# Changing a nanobody against ClpS

The target was the ATP-dependent Clp protease adapter protein ClpS from Prevotellaceae.

Target sequence: MAQGQTAVKERQDLEIKKPKRYQVLLHNDDVTPMEFVVDILYTCFFKAAEESNAIMLKAHREGKASVGIYSYDVAKSKVEKARRKIDKAKYPLEFTIEPV

Starting nanobody, numbered sequentially along the chain: EVQLVESGGGLVQPGGSLRLSCAASGGTLSDYTLGWFRQAPGKEREFVAAIKWSDGSTAYADSVKGRFTISADNSKNTAYLQMNSLKPEDTAVYYCAKARSFQILDWGQGTLVTVSS

Predicted complex (target, then binder):
Amino acid sequence: MAQGQTAVKERQDLEIKKPKRYQVLLHNDDVTPMEFVVDILYTCFFKAAEESNAIMLKAHREGKASVGIYSYDVAKSKVEKARRKIDKAKYPLEFTIEPV
Amino acid sequence: EVQLVESGGGLVQPGGSLRLSCAASGGTLSDYTLGWFRQAPGKEREFVAAIKWSDGSTAYADSVKGRFTISADNSKNTAYLQMNSLKPEDTAVYYCAKARSFQILDWGQGTLVTVSS
């Protein structure tokens, strides 16, 4: 009556996956003052003035520029900090997160 | 050099509409972004909307999304701000600005918008 084999033994191995990487992109808007952008890049993303200028120039030329590569949780935390400062200052500056 | 002249401001009731114009003279806008800012009495100047002349891409402040529309007419070298569903909090002097590479290069003289019953 009953089947003698009720289940195939399957080991569901938990594979250790490499952490997914995400880049944070600064989007060009031309209107946000350079000094404010430099402050955001320094305080939220730890970019010195020379690197901040290079990021802004690339964003101007190409529409967007990578600010850095992080795990999702770190990227989200940094972008949320930046957005709070941007929203208080009421500038259109945008940062986005996308997979690498 | 390009000069900016705003027009179209006035008194309007809540829920009403206005269209602001920013006419540029003395050159082309092809390498610039043209933006609208506003300043209410006792407050700091704040961003409203911008349009990049070369590709027509736009940006809006959260407080005006869905109510305001920025557009450009290249043949008239003019940008427009269509302001719908106006609220008393939209009362301000509206300034047109020419910008490039995260820098405001010039400001218009401003046009007053008053939203009141």
């Amino acid at each position: 009556m009953a089947q003698g084999q009720t289940a195939v033994k399957e080991r569901q191995d938990l594979e250790i996956k490499k952490p997914k990487r995400y880049q944070v992109l600064l989007h060009n808007d031309d209107v946000t003052p350079m000094e404010f952008v430099v402050d955001i890049l320094y305080t939220c993303f730890f970019k010195a003035a020379e690197e901040s200028n290079a990021i802004m120039l690339k964003a101007h030329r190409e529409g967007k520029a990578s600010v850095g590569i992080y795990s999702y949780d770190v990227a989200k935390s940094k972008v949320e900090k930046a957005r709070r400062k941007i929203d208080k200052a009421k500038y259109p500056l945008e940062f986005t997160i996308e997979p690498v | 050099e390009v000069q900016l002249v705003e027009s179209g401001g006035g008194l309007v009731q809540p829920g009403g509409s206005l269209r602001l114009s920013c006419a540029a003279s003395g050159g082309t806008l092809s390498d610039y972004t043209l933006g609208w800012f506003r300043q209410a009495p006792g407050k700091e100047r704040e961003f409203v909307a911008a349009i990049k002349w070369s590709d027509g891409s736009t940006a809006y402040a959260d407080s005006v999304k869905g109510r305001f529309t920025i557009s450009a007419d290249n043949s008239k070298n003019t940008a427009y701000l269509q302001m719908n569903s106006l609220k008393p909090e939209d009362t301000a002097v509206y300034y047109c600005a020419k910008a490039r590479s995260f820098q405001i290069l010039d400001w218009g003289q401003g046009t007053l918008v008053t939203v009141s019953s």

All structures and binding effects described here were computed rather than measured.

## Step 1: A99M

The binder's A99, in CDR3, rested against the target's loop residues D30 and V31. With methionine in its place, predicted affinity fell far below that of the starting sequence, which remained the working design. The variant could not be placed reliably on the target, perhaps because a long side chain lacked room beside the loop.

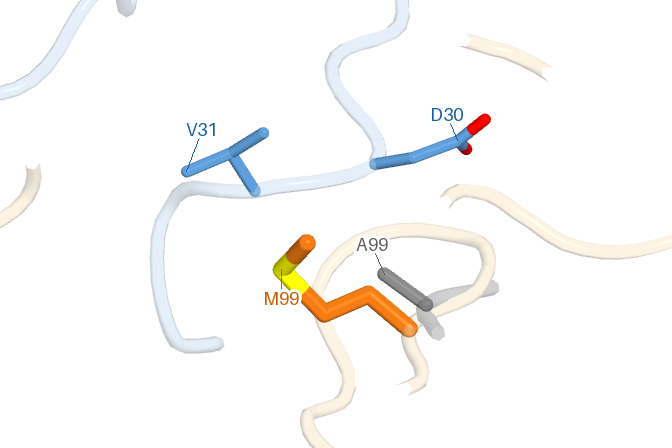
A99M, with the old side chain in gray, the new one in orange and target residues D30 and V31 in blue. Throughout, dashed lines are the polar contacts of just the one model drawn; a bond that most other predictions lack is treated as absent in the text.

## Step 2: T33Y

In CDR1, the binder's T33 touched the target's D30 and formed a hydrogen bond with it. The predicted effect of T33Y was much weaker binding. No dependable arrangement of the complex emerged. Tyrosine also has a hydroxyl, but probably held it too far from the backbone to replace threonine's.

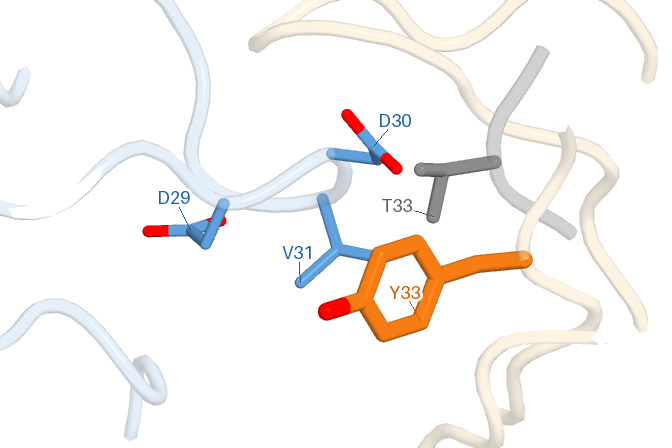
T33Y beside target residues D29, D30 and V31.

## Step 3: I104P

The binder's I104, in CDR3, lay against the target's V31. After I104P, the binder was expected to bind far more loosely. Its position on the target became uncertain. Proline restricts the backbone and lacks an amide hydrogen, so it may have distorted CDR3 as well as removing a hydrophobic contact.

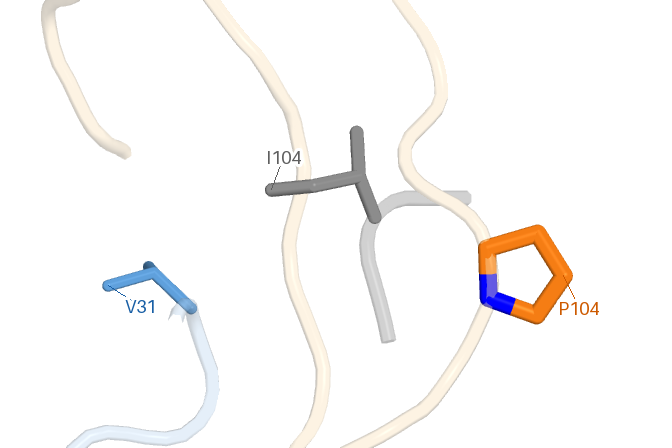
I104P, overlaid on the earlier design's pose, with target residue V31.

## Step 4: T33F

Phenylalanine replaced the binder's T33, the hydrogen-bonding partner of the target's D30. This greatly destabilized the modelled complex. No new contacts could be assigned with confidence, but the ring offered no hydroxyl and, like tyrosine, was probably too bulky.

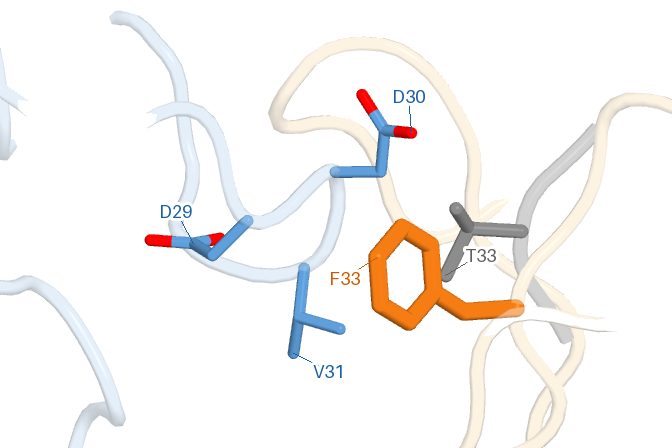
T33F with target residues D29, D30 and V31.

## Step 5: F102M

The binder's F102, in CDR3, sat among the target's N28, T32, M34, V37 and M56, while its backbone formed hydrogen bonds with the backbones of D30 and M34. Changing it to methionine made the predicted hold on the target far looser. The binding geometry was unresolved. A flexible chain, although hydrophobic, may have filled this pocket less well than a broad, rigid ring.

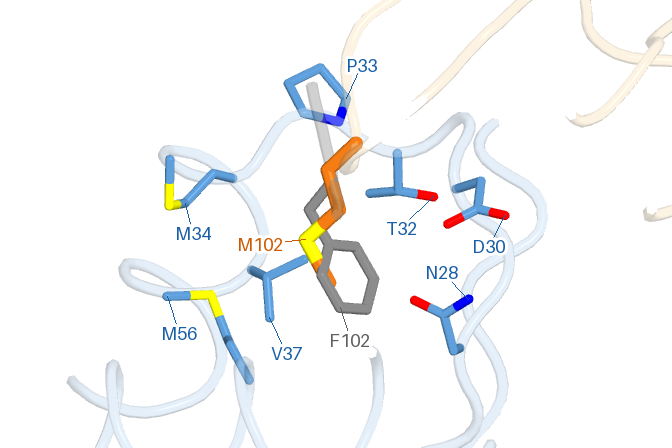
F102M among target residues including N28, T32, M34, V37 and M56.

## Step 6: R100Y

The binder's R100, in CDR3, leaned on H60 in a target helix. Here R100Y raised predicted binding, and the variant became the working design.

Tyrosine kept the contact with H60. Elsewhere, the binder's K52 in CDR2 gained a hydrogen bond to the H60 backbone, while its S101 lost one to that histidine. An aromatic ring may have suited the histidine better than flexible, charged arginine, and the new K52 bond may also have contributed.

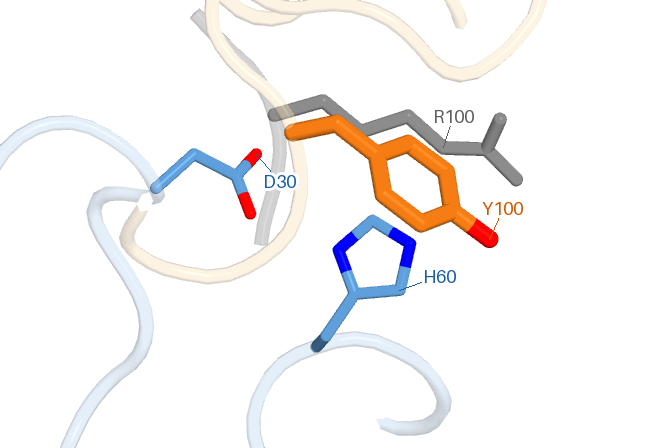
R100Y with target residues D30 and H60.

## Step 7: F102L

In the new working design, F102 retained its backbone hydrogen bonds and touched the target's D30, T32, M34, V37 and M56. Leucine there brought a steep decline in computed affinity. No trustworthy placement was found, suggesting that a smaller, branched hydrocarbon could not stand in for the flat ring.

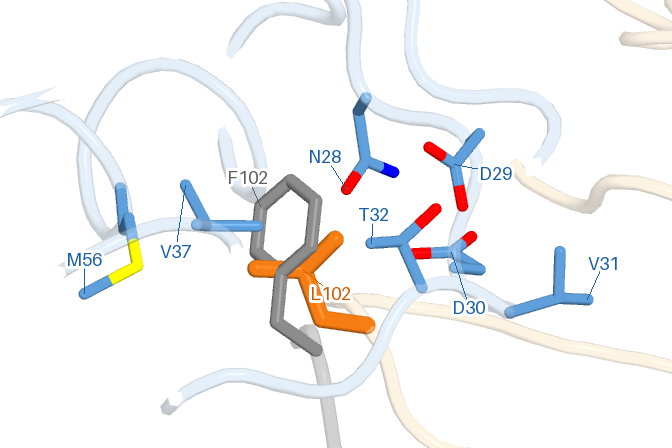
F102L among target residues including D30, T32, V37 and M56.

## Step 8: T33N

The binder's T33 still formed its hydrogen bond with the target's D30. The expected effect of T33N was that binding became much weaker. The complex was too uncertain for its contacts to be read. Asparagine can donate hydrogen bonds, but its reach and shape differ from threonine's, so polarity alone was apparently insufficient.

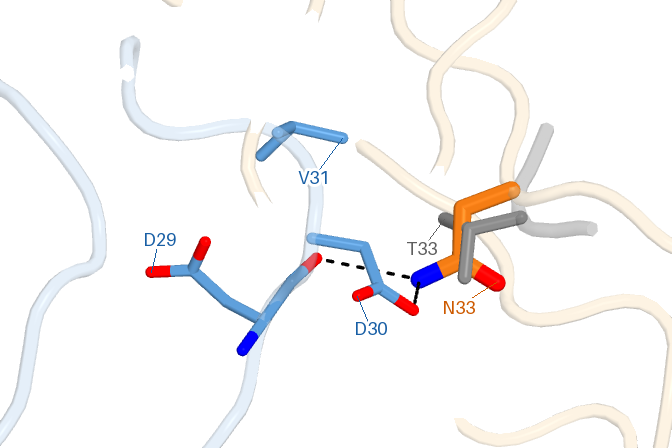
T33N near target residues D29, D30 and V31.

## Step 9: Y100D

The binder's Y100 rested on the target's H60. After Y100D, the binder was predicted to bind more loosely, so tyrosine stayed.

Aspartate gave up that contact and put a negative charge near the target's D30. The binder's K52 lost its hydrogen bond to H60, although S101 regained its own. Charge repulsion and the missing ring probably outweighed the recovered bond.

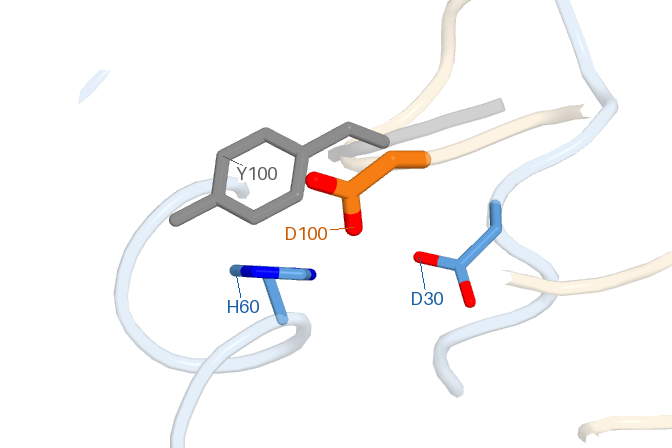
Y100D with target residues D30 and H60.

## Step 10: A99Y

Tyrosine replaced the binder's A99, which lay against the target's D30 and V31. The change was computed to destabilize the complex severely. As with methionine, no clear binding arrangement remained, consistent with a space too tight for a large side chain.

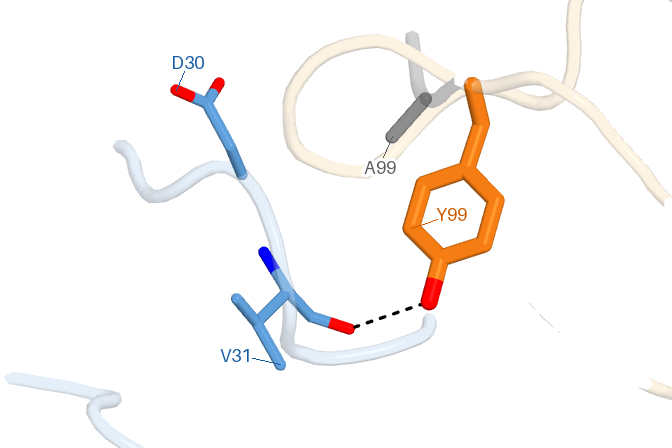
A99Y beside target residues D30 and V31.

## Step 11: S101F

The binder's S101, in CDR3, touched the target's H60 and made a hydrogen bond through its own backbone to D30. Changing it to phenylalanine tightened the predicted hold, and S101F joined R100Y in the working design.

The backbone bond survived, and the ring now reached the target's M34, M56 and L57 as well as H60. The gain probably came from covering a largely hydrophobic helical surface that serine was too small to reach.

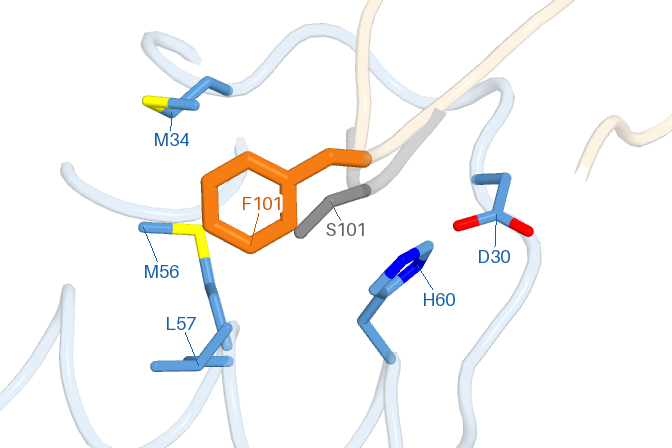
S101F with target residues D30, M34, M56, L57 and H60.

## Step 12: Y100F

With F101 beside it, the binder's Y100 both touched the target's H60 and formed a hydrogen bond with it. Here Y100F kept predicted binding about steady, and the working design retained tyrosine. Phenylalanine preserved the contact without the hydrogen bond, which suggested that the ring mattered more than the hydroxyl.

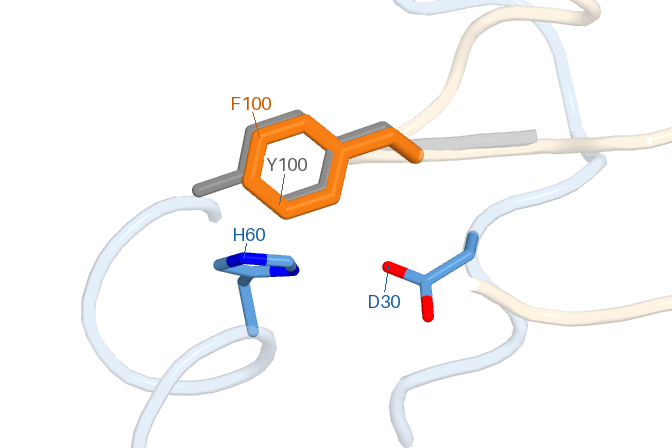
Y100F near target residues D30 and H60.

## Step 13: A99N

The binder's A99, still against the target's D30 and V31, was changed to asparagine. Predicted affinity declined from that of the working design.

N99 touched only V31. The binder also lost the hydrogen bond from K52 to the target's H60 and the contact of I104 with V31. Even a modestly larger, polar residue may therefore have shifted the surrounding interface.

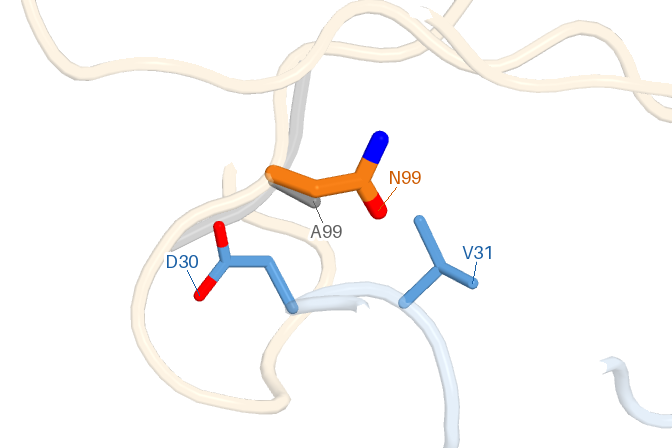
A99N with target residues D30 and V31.

## Step 14: F102I

The binder's F102 occupied the pocket lined by the target's N28, T32, M34, V37 and M56. The modelled effect of F102I was far weaker binding. The variant had no well-defined position on the target. Isoleucine branches next to the backbone and probably matched neither the reach nor the shape of the ring.

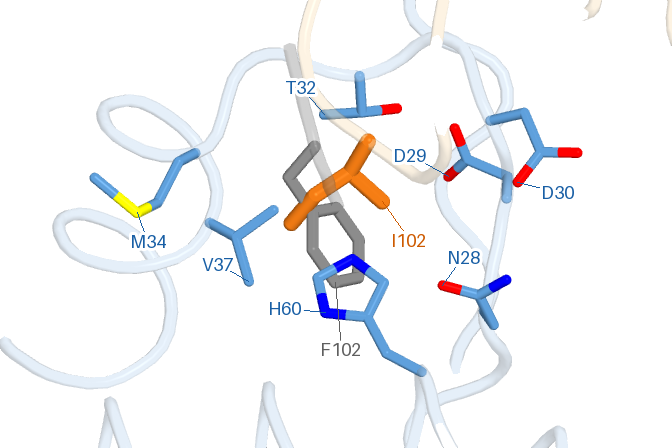
F102I among target residues including N28, T32, M34 and V37.

## Step 15: Y100I

Isoleucine replaced the binder's Y100, which contacted the target's H60 and shared a hydrogen bond with it. After this change, the binder was expected to bind less tightly.

I100 still touched H60 but made no hydrogen bond, and the binder's I104 lost contact with the target's V31. Since phenylalanine had done without that bond, the loss of the flat aromatic surface was the likelier cause.

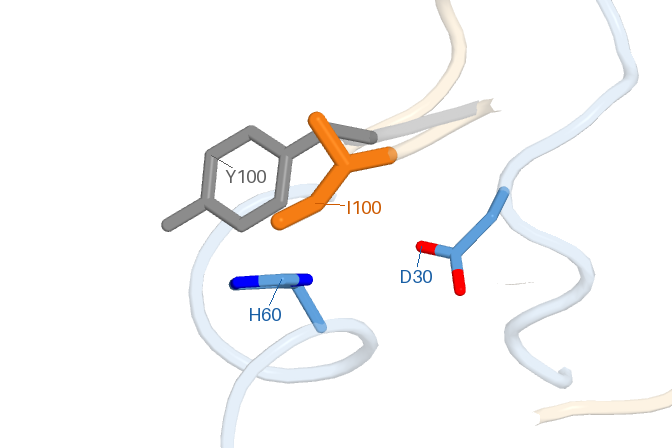
Y100I beside target residues D30 and H60.

## Step 16: F102V

Valine replaced the binder's F102, whose ring lay between the target's loop residues N28 and T32 and helical M34, V37 and M56. The change strongly destabilized the predicted complex. No reliable structure was obtained, but so short a side chain would presumably have left much of the pocket empty.

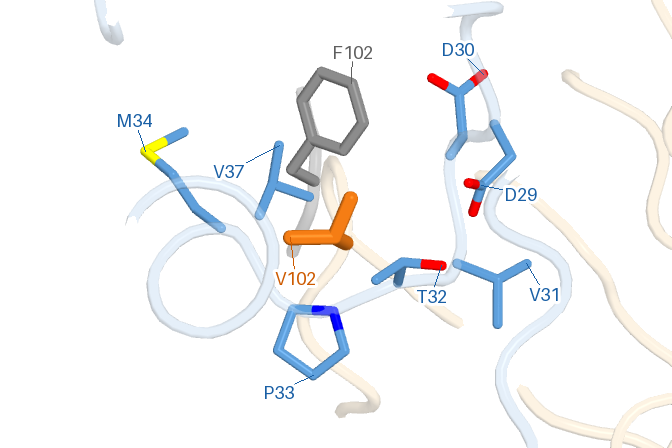
F102V among target residues including D30, T32, M34 and V37.

## Step 17: T33V

Changing the binder's T33 to valine preserved its approximate shape but removed the hydroxyl available to the target's D30. The computed hold on the target became looser.

V33 touched D30 and V31 without a hydrogen bond. The binder also lost the K52 bond to the target's H60, the A99 contact with D30 and the F102 contact with N28. Together with the other changes at position 33, this suggested that both threonine's compact shape and its hydroxyl mattered.

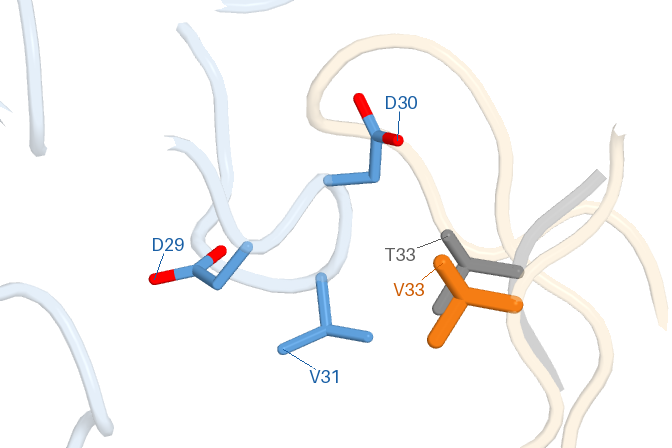
T33V with target residues D29, D30 and V31.

## Step 18: F102A

Alanine removed the ring of the binder's F102 from among the target's N28, T32, M34, V37 and M56. Here the change sharply lowered predicted binding.

A102 kept the backbone hydrogen bonds with the target's D30 and M34, but its packing was reduced to M34 alone. Those bonds were apparently unable to compensate for a vacated pocket.

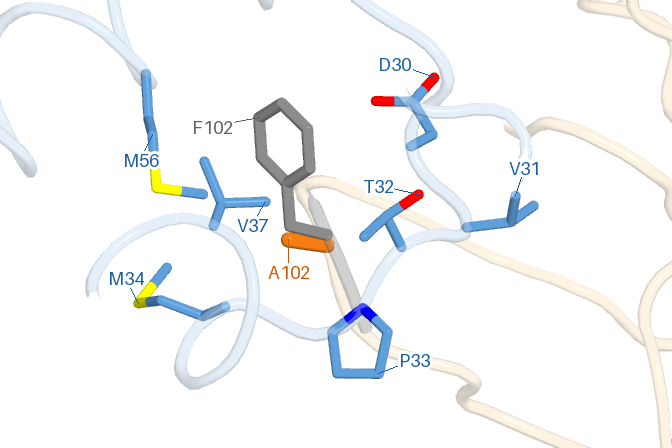
F102A among target residues including D30, T32, M34, V37 and M56.

## R100Y/S101F

The best design overall carried R100Y/S101F. It had a confidently modelled interface and was predicted to bind far better than the starting nanobody.

Final sequence: EVQLVESGGGLVQPGGSLRLSCAASGGTLSDYTLGWFRQAPGKEREFVAAIKWSDGSTAYADSVKGRFTISADNSKNTAYLQMNSLKPEDTAVYYCAKAYFFQILDWGQGTLVTVSS

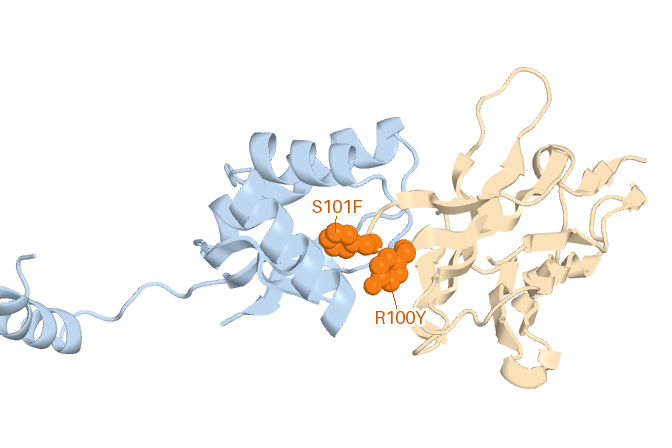
The whole final complex, with the target in pale blue, the binder in pale orange and the R100Y/S101F side chains as orange spheres.

The predictions favored three consecutive aromatic residues in the binder's CDR3. Position 100 needed a ring against the target's H60, with tyrosine and phenylalanine serving about equally. Phenylalanine at 101 covered the target's M34, M56 and L57. Phenylalanine at 102 filled the neighboring pocket, where methionine, leucine, isoleucine, valine and alanine all fell far short.

Beside the target's D30 and V31, the predictions favored small binder residues: threonine at 33 for its hydrogen bond, and alanine at 99 for its close fit. The binder's backbone at 101 to 103 also bonded to D30. In the framework, F47 touched the target's V31 and P92, E46 formed a salt bridge with its K90, and D62 lay near its like-charged D87, although none of these framework positions was varied.

The changes to avoid, by these predictions, were added bulk at binder positions 33 and 99, loss of the hydroxyl at 33, a negative charge or an aliphatic side chain at 100, removal of the ring at 102, and proline at 104.